# Tuning a nanobody against a tetratricopeptide repeat protein

The target is a tetratricopeptide repeat protein from an unclassified Mesorhizobium, possibly just one domain of it: NRGIAWSAKHEYDLAIADDDQAIDLDPENAKAYYNRALAWANKGDNDRAIADYNQAISLDPKYSDSYSGRGLMWARKQELDRAIADYDQAIGLNANHAIAYHNRGLAWFGKGEPDRAIADLDRSIVLDPKDA

The starting nanobody, numbered sequentially along its chain: QVQLVESGGGLVQAGGSLRLSCTASGRTSSIAVIAWFRQAPGKERDRVSAIMWSNGSTWYHDSVKGRFTISRDNAKNTVYLQMNSLKPEDTAVYYCAAPLKGEAGSSSPKYYWGQGTQVTVSS

Co-folded model of the target and the binder:
């Protein structure tokens, strides 16, 4: 790690390069695709992030964080129904997925469904009490 | 980072009114929702009301419906809570909070909290 002397963009580029190498060495490395999706998401490239989340899901369809991550990309693109479907999948795989509840709550609020939104946001607080 | 500053608390007689303000600064584009919570002495912090920043959708806890109104002024980055027909049971420290838009890779939801403003309703 090079600490705070490096820009955030440079750190994500290094992560992508490492993940590229891991994928070159083992193209069935689901975690490497997941990690590269995170780096693309943090660079703001939602479409490349979705492509890598898709590959991670194809290789490891029970890894709840891949669905949660892809759902966030759909939400950034204002595709709220797709986002909710992915958050549903993440929660189905991990009933204690605090981030997926949080993000689904925001998506329900964005669709004008405040009762559903609050139920999810309250659930996320119970699951991650550091926010209390 | 986001900072939230509450104002408008004070002492009021039962049946009276107060208007709370919550002004956001910093990276306000990361705010999705502004909520009001309250915490009475010896009690857990409870959600009172919330408003979605982008579309104005609102939510109220049943105990305040018809008495409290939440509103927003996006140009001022400010949310208001108009509290009418106040009861001694409404006495609490009121906090505004912003559950932020999700960030990639975060393992925990992120909320920013104000410092709180005291509301005291005397009988």
């Amino acid at each position: 790690n090079r600490g705070i002397a490096w820009s955030a963009k440079h750190e994500y580029d290094l992560a992508i390069a490492d993940d590229d190498q891991a994928i070159d060495l083992d193209p069935e490395n689901a975690k490497a695709y997941y990690n590269r999706a995170l780096a693309w998401a943090n660079k703001g490239d939602n479409d490349r992030a979705i492509a890598d989340y898709n590959q991670a899901i194809s290789l490891d369809p029970k890894y709840s964080d891949s669905y949660s991550g892809r759902g966030l990309m759909w939400a950034r693109k204002q595709e709220l129904d797709r986002a909710i479907a992915d958050y549903d999948q993440a929660i189905g795989l991990n009933a204690n997925h605090a981030i997926a509840y949080h993000n689904r709550g925001l998506a329900w609020f964005g669709k004008g469904e405040p009762d559903r939104a609050i139920a999810d946001l309250d659930r996320s607080i119970v699951l991650d009490p550091k926010d209390a | 980072q986001v900072q939230l500053v509450e104002s408008g608390g004070g002492l009021v007689q039962a049946g009276g009114s107060l208007r709370l303000s919550c002004t956001a600064s910093g990276r306000t584009s990361s705010i999705a929702v502004i909520a009001w919570f309250r915490q009475a002495p010896g009690k857990e912090r409870d959600r009172v009301s919330a408003i979605m920043w982008s579309n104005g959708s609102t939510w109220y806890h049943d105990s305040v419906k018809g008495r409290f109104t939440i509103s927003r002024d996006n140009a001022k980055n400010t949310v208001y809570l108009q509290m009418n027909s106040l009861k001694p049971e409404d006495t609490a420290v009121y906090y505004c909070a912003a559950p932020l838009k999700g960030e990639a890779g975060s393992s925990s939801p992120k909320y920013y909290w104000g410092q709180g403003t005291q509301v005291t309703v005397s009988s």

All structures and binding effects here come from computation rather than measurement.

## G102P and S108G

The starting design is our template. In its CDR3, G102 grazes the target's L72, N103 and L106, and S108 hydrogen-bonds to the target's D128. Do G102P and S108G together favour or disfavour binding?

They are predicted to disfavour it, so the template stays. P102 settles against all three neighbours, but G108 loses the hydrogen bond and only brushes the target's I99. That loss or proline's rigid backbone could be responsible.

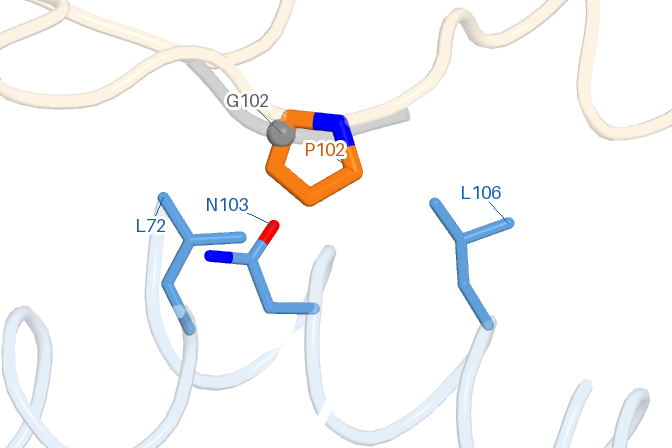
G102P beside the target's L72, N103 and L106, with the old side chain gray, the new one orange and target residues blue. In every panel, a dashed line is a polar contact in that particular model; a bond that most other predictions lack is treated as absent in the text.

## S107P

S107, in CDR3, makes only light contact with the target's I99. Does S107P make the nanobody bind better?

No, predicted binding is far worse, and the swap is dropped. The mutant has no reliable modelled pose. So small a contact hardly explains this; perhaps proline forbids a backbone shape the loop needs.

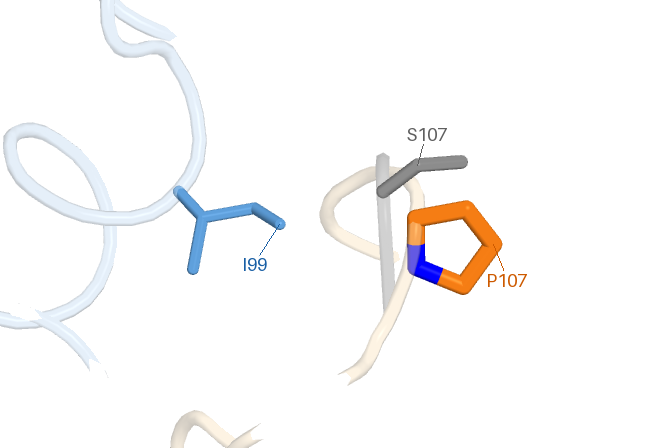
S107P near the target's I99.

## P109G

CDR3's P109 rests against the target's A98, I99, H102 and D128. Might P109G reduce the nanobody's hold?

Yes, the modelled hold is reduced, and proline stays. G109 merely skims H102, and the binder's K110 now lies near the target's K130, another positive charge. The ring probably both fills this spot and steadies the loop.

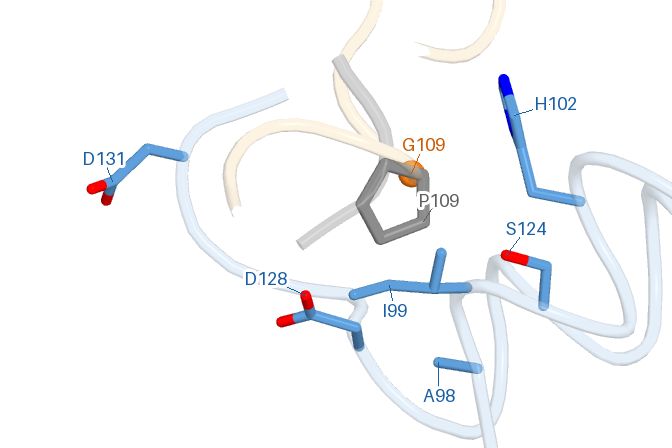
P109G with the target's A98, I99, H102 and D128.

## G102L

Back in CDR3, G102 has no side chain and just grazes the target's L72, N103 and L106. What does G102L do to binding?

It enhances predicted binding, and this mutant becomes the template. L102 lies against the target's I99 and H102, while the backbone of the binder's A104 gains a hydrogen bond to the target's N42. Leucine likely buries nonpolar surface that glycine left uncovered.

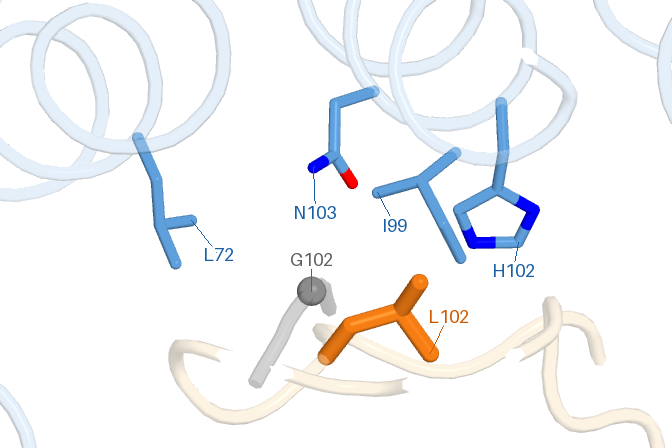
G102L among the target's L72, I99, H102 and N103.

## M52W

In CDR2, M52 leans on the target's F109 and G110. Does M52W favour or disfavour binding?

The prediction is that it disfavours binding, so methionine remains. W52 reaches the same residues, but other binder contacts vanish: A32 with the target's L106, A50 with F109, and N55's hydrogen bond to the F109 backbone. The rigid ring seems to push its neighbours away where flexible methionine fits.

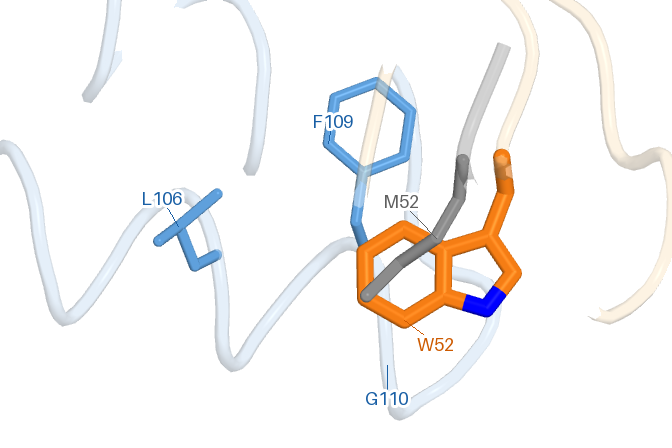
M52W with the target's L106, F109 and G110.

## N55W

N55, also in CDR2, hydrogen-bonds to the backbone of the target's F109. Does N55W improve binding?

No, the mutant is expected to bind worse and is set aside. W55 finds no lasting contact. An exposed backbone group probably suits a small amide better than a bulky ring.

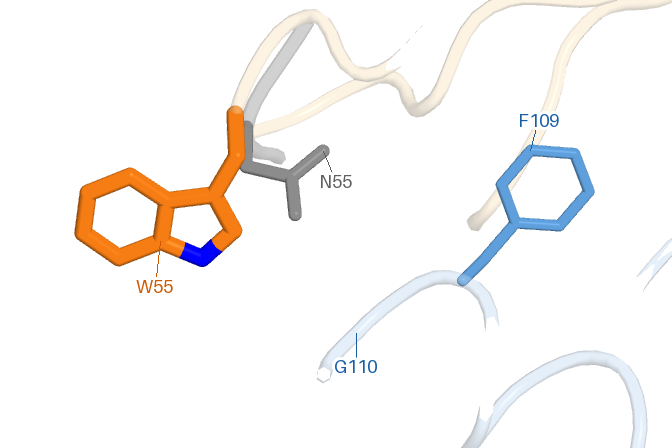
N55W near the target's F109 and G110.

## S57V and K110Q

CDR2's S57 sits against the target's F109, while CDR3's K110 has no consistent partner. Would S57V with K110Q loosen the hold?

No, the predicted hold becomes firmer, and both swaps join the template. V57 covers the target's F109, G112 and P114, and Q110 lightly touches H102. Valine suits this nonpolar patch, and glutamine removes a charge that could repel the target's K130, but the credit cannot be divided.

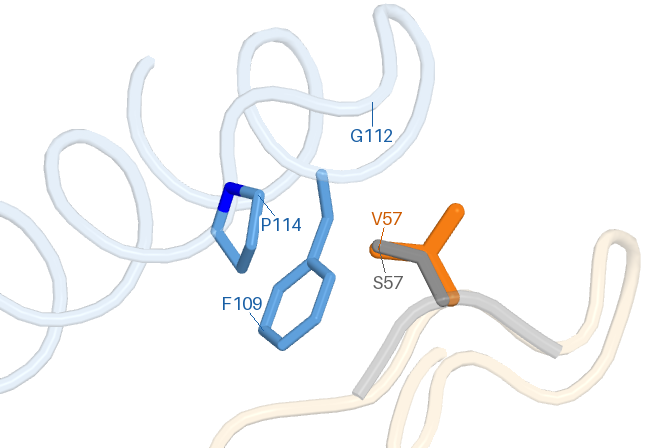
S57V with the target's F109, G112 and P114.

## V33W and W59M

V33 in CDR1 contacts the target's F109. W59 in CDR2 spans the target's P114, D115 and I118 and hydrogen-bonds to D115. What do V33W and W59M do together?

They greatly impair computed binding, and neither is kept. No dependable pose emerges. Tryptophan may crowd F109, while methionine lacks the broad ring and its hydrogen-bond donor; either could upset the fit.

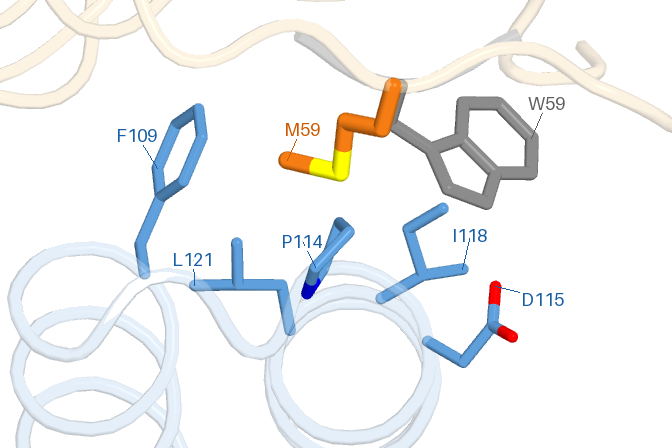
W59M with the target's F109, P114, D115 and I118.

## V57I

The template's V57 covers the target's F109, G112 and P114. Is V57I favourable or unfavourable for binding?

Neither, by prediction, so valine stays. I57 meets the same three residues, suggesting that its extra carbon finds little more to bury.

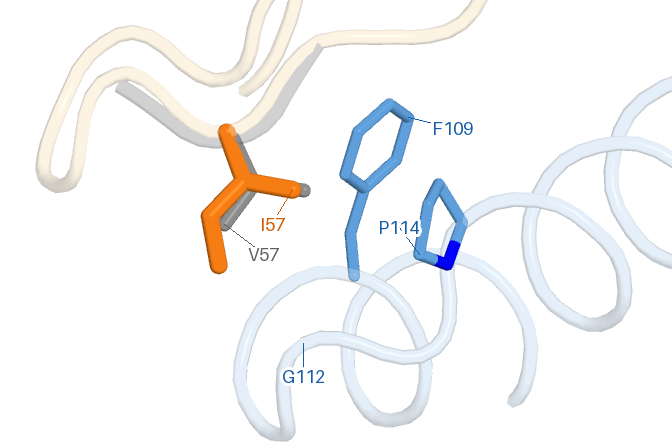
V57I against the target's F109, G112 and P114.

## W59G

W59 lies across the target's P114, D115 and I118, with a hydrogen bond to D115. Does the nanobody bind better with W59G?

No, it is predicted to bind far worse, and tryptophan is retained. G59 makes only faint contact with P114 and I118. This lone swap points to W59 as an anchor, likely because one ring system supplies both nonpolar cover and a polar bond.

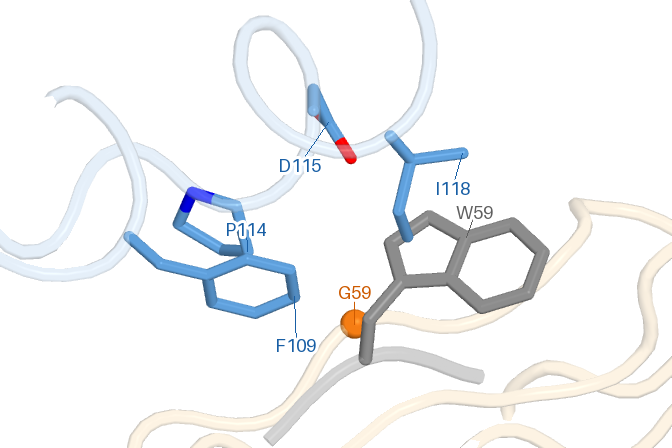
W59G with the target's P114, D115 and I118.

## L100T and A104I

Two CDR3 residues hydrogen-bond through their backbones, L100 to the target's H102 and A104 to the target's N42. Could L100T and A104I weaken the hold?

Yes, the modelled hold is much weaker, and the template is unchanged. I104 presses against the target's L38, A41, N42 and L72, but T100 has no stable contact and both hydrogen bonds are gone. Both new side chains branch close to the backbone, so either may have reshaped the loop.

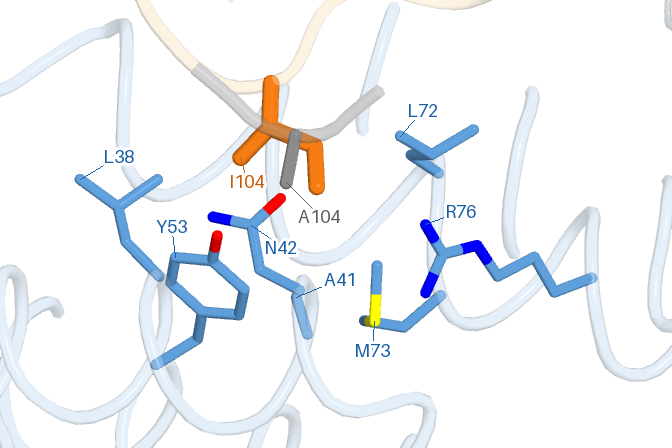
A104I among the target's L38, A41, N42 and L72.

## Y111R

Y111, in CDR3, rests on the target's I125. How does Y111R affect binding?

It leaves predicted binding about unchanged and is not adopted. R111 keeps I125, forms a salt bridge with the target's D131, and hydrogen-bonds to the target backbone at D128, K130 and A132. These bonds bring no clear gain, perhaps because they replace equally good ones with water.

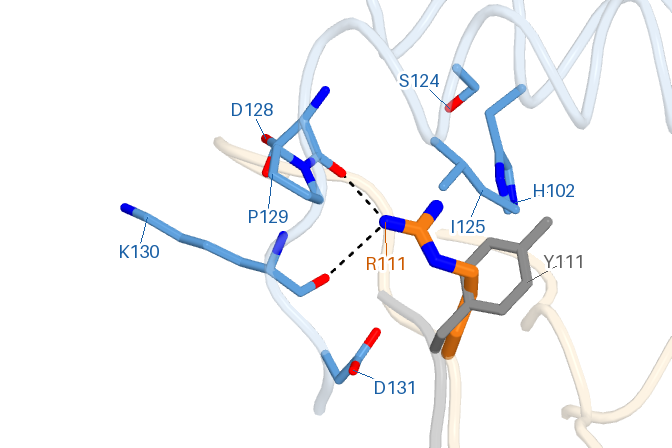
Y111R with the target's I125, D128, K130 and D131.

## P99A

The binder's P99, in CDR3, only brushes the target's H102. Does P99A favour binding or work against it?

It favours binding in the prediction, and this mutant becomes the template. A99 touches H102 just as lightly, so its own contacts don't explain the gain. Removing the ring may let the loop settle: the binder's Y111 now lies against the target's H102 and hydrogen-bonds to it and to S124.

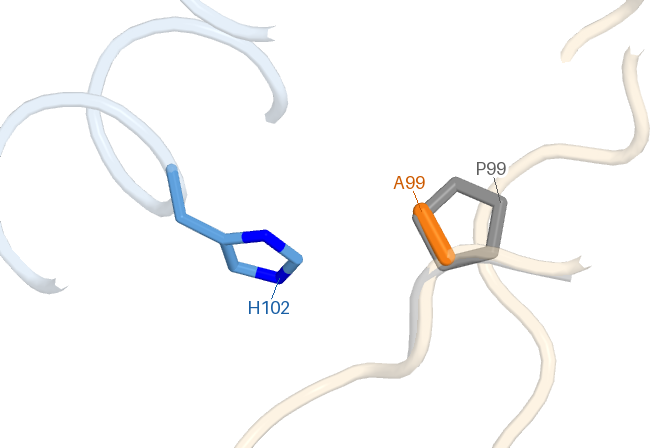
P99A beside the target's H102.

## V57L and Y111R

V57 covers the target's F109, G112 and P114. Y111 contacts the target's H102 and I125 and hydrogen-bonds to H102 and S124. Do V57L and Y111R strengthen binding?

No, computed binding stays about the same, and the template stands. L57 loses P114. R111 loses H102 but keeps S124 and I125, and adds a backbone hydrogen bond to the target's A132. Both swaps appear tolerated, though opposing effects could be cancelling.

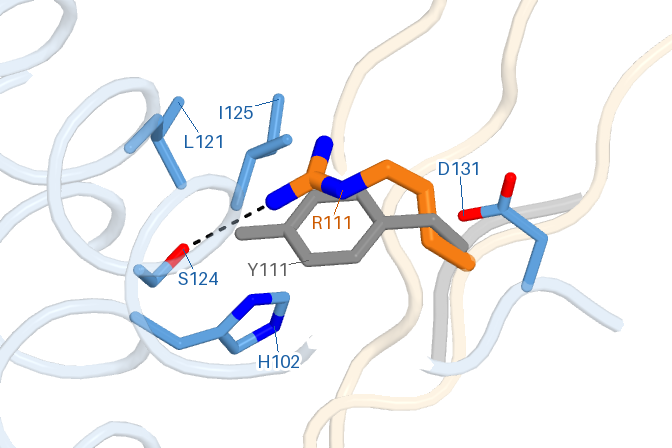
Y111R with the target's H102, S124 and I125.

## L102R and Y111R

The binder's L102 lies on the target's I99 and H102, and Y111 engages the target's H102, S124 and I125. Might L102R with Y111R lessen the hold?

Yes, the hold is expected to lessen, so neither is carried forward. R102 retains only I99. R111 keeps I125 and both hydrogen bonds, and adds the backbone bond to A132. Since Y111R alone was roughly neutral on an earlier template, the likelier cause is the charge at 102, where leucine offered nonpolar cover.

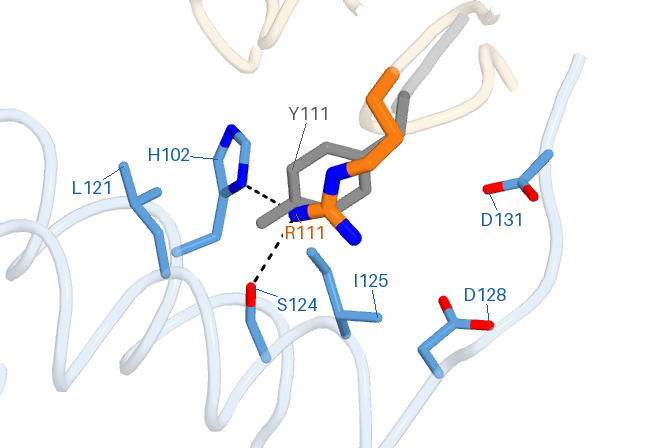
Y111R near the target's H102, S124, I125 and D131.

## V57N and A99L

V57 spreads over the target's F109, G112 and P114, while A99 skims the target's H102. What happens to binding with V57N and A99L?

Predicted binding is impaired, and both swaps are discarded. N57 touches only F109 and hydrogen-bonds to its backbone, while the binder's N55 loses its own bond there. L99 contacts the target's H102 and L121. Asparagine may just trade one bond for another while uncovering the patch, or leucine may crowd the loop.

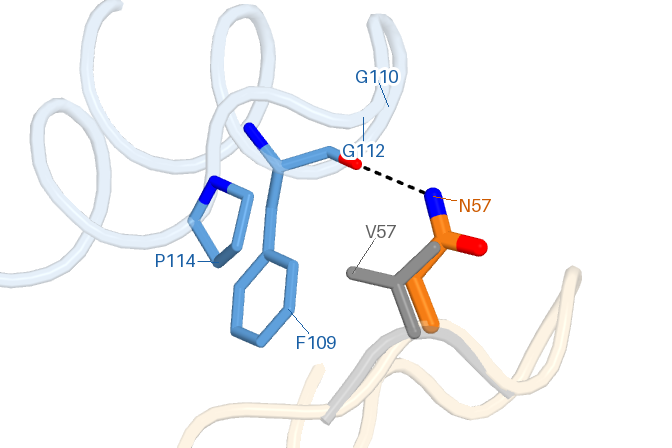
V57N with the target's F109, G112 and P114.

## S106R

CDR3's S106 makes glancing contact with the target's I99. Does S106R favour or disfavour binding?

It is predicted to do neither, and serine stays. R106 also just grazes I99, so the long side chain probably points mostly into solvent.

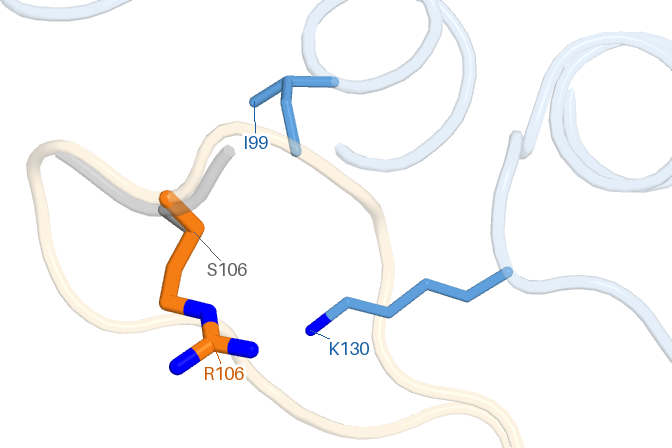
S106R near the target's I99 and K130.

## What this target wants

The best design carries S57V, P99A, G102L and K110Q. It has a confidently modelled interface and is predicted to bind far better than the start: QVQLVESGGGLVQAGGSLRLSCTASGRTSSIAVIAWFRQAPGKERDRVSAIMWSNGVTWYHDSVKGRFTISRDNAKNTVYLQMNSLKPEDTAVYYCAAALKLEAGSSSPQYYWGQGTQVTVSS

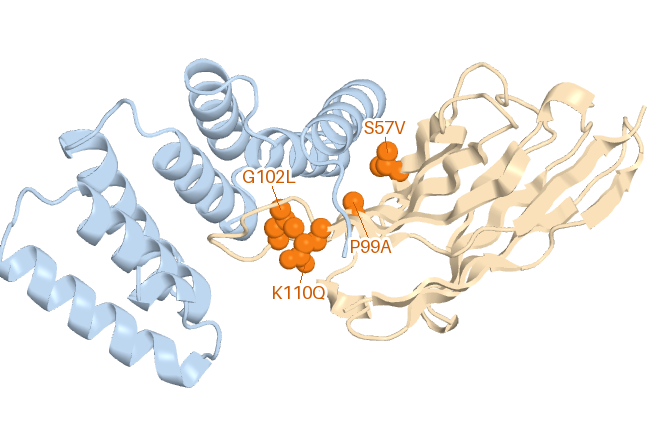
The final complex, with the target pale blue, the binder pale orange and the side chains that differ from the start as orange spheres.

The predictions favour close, mostly nonpolar cover of the target's F109, supplied by the binder's V33, A50, M52 and position 57, where valine and isoleucine do about equally well. The small amide of N55 bonds to the neighbouring backbone. Tryptophan at 59 appears to be a key anchor, covering the target's P114 and I118 and bonding to D115. Two untested framework residues also make contact: F37 with the target's I125, and R47 with I118 and, through a salt bridge, D122.

In CDR3, the predictions favour leucine at 102 and proline at 109 against the target's I99 and H102, with small alanine at 99. The best design also keeps the backbone hydrogen bonds of L100 and A104 and has a neutral glutamine at 110. Position 111 accepts tyrosine or arginine over the target's I125.

The modelling argues against tryptophan at 52 or 55, proline at 107, glycine at 59 or 109, and probably arginine at 102. Be wary, too, of swaps that add contacts at the price of existing hydrogen bonds, since several such mutants were predicted to bind worse.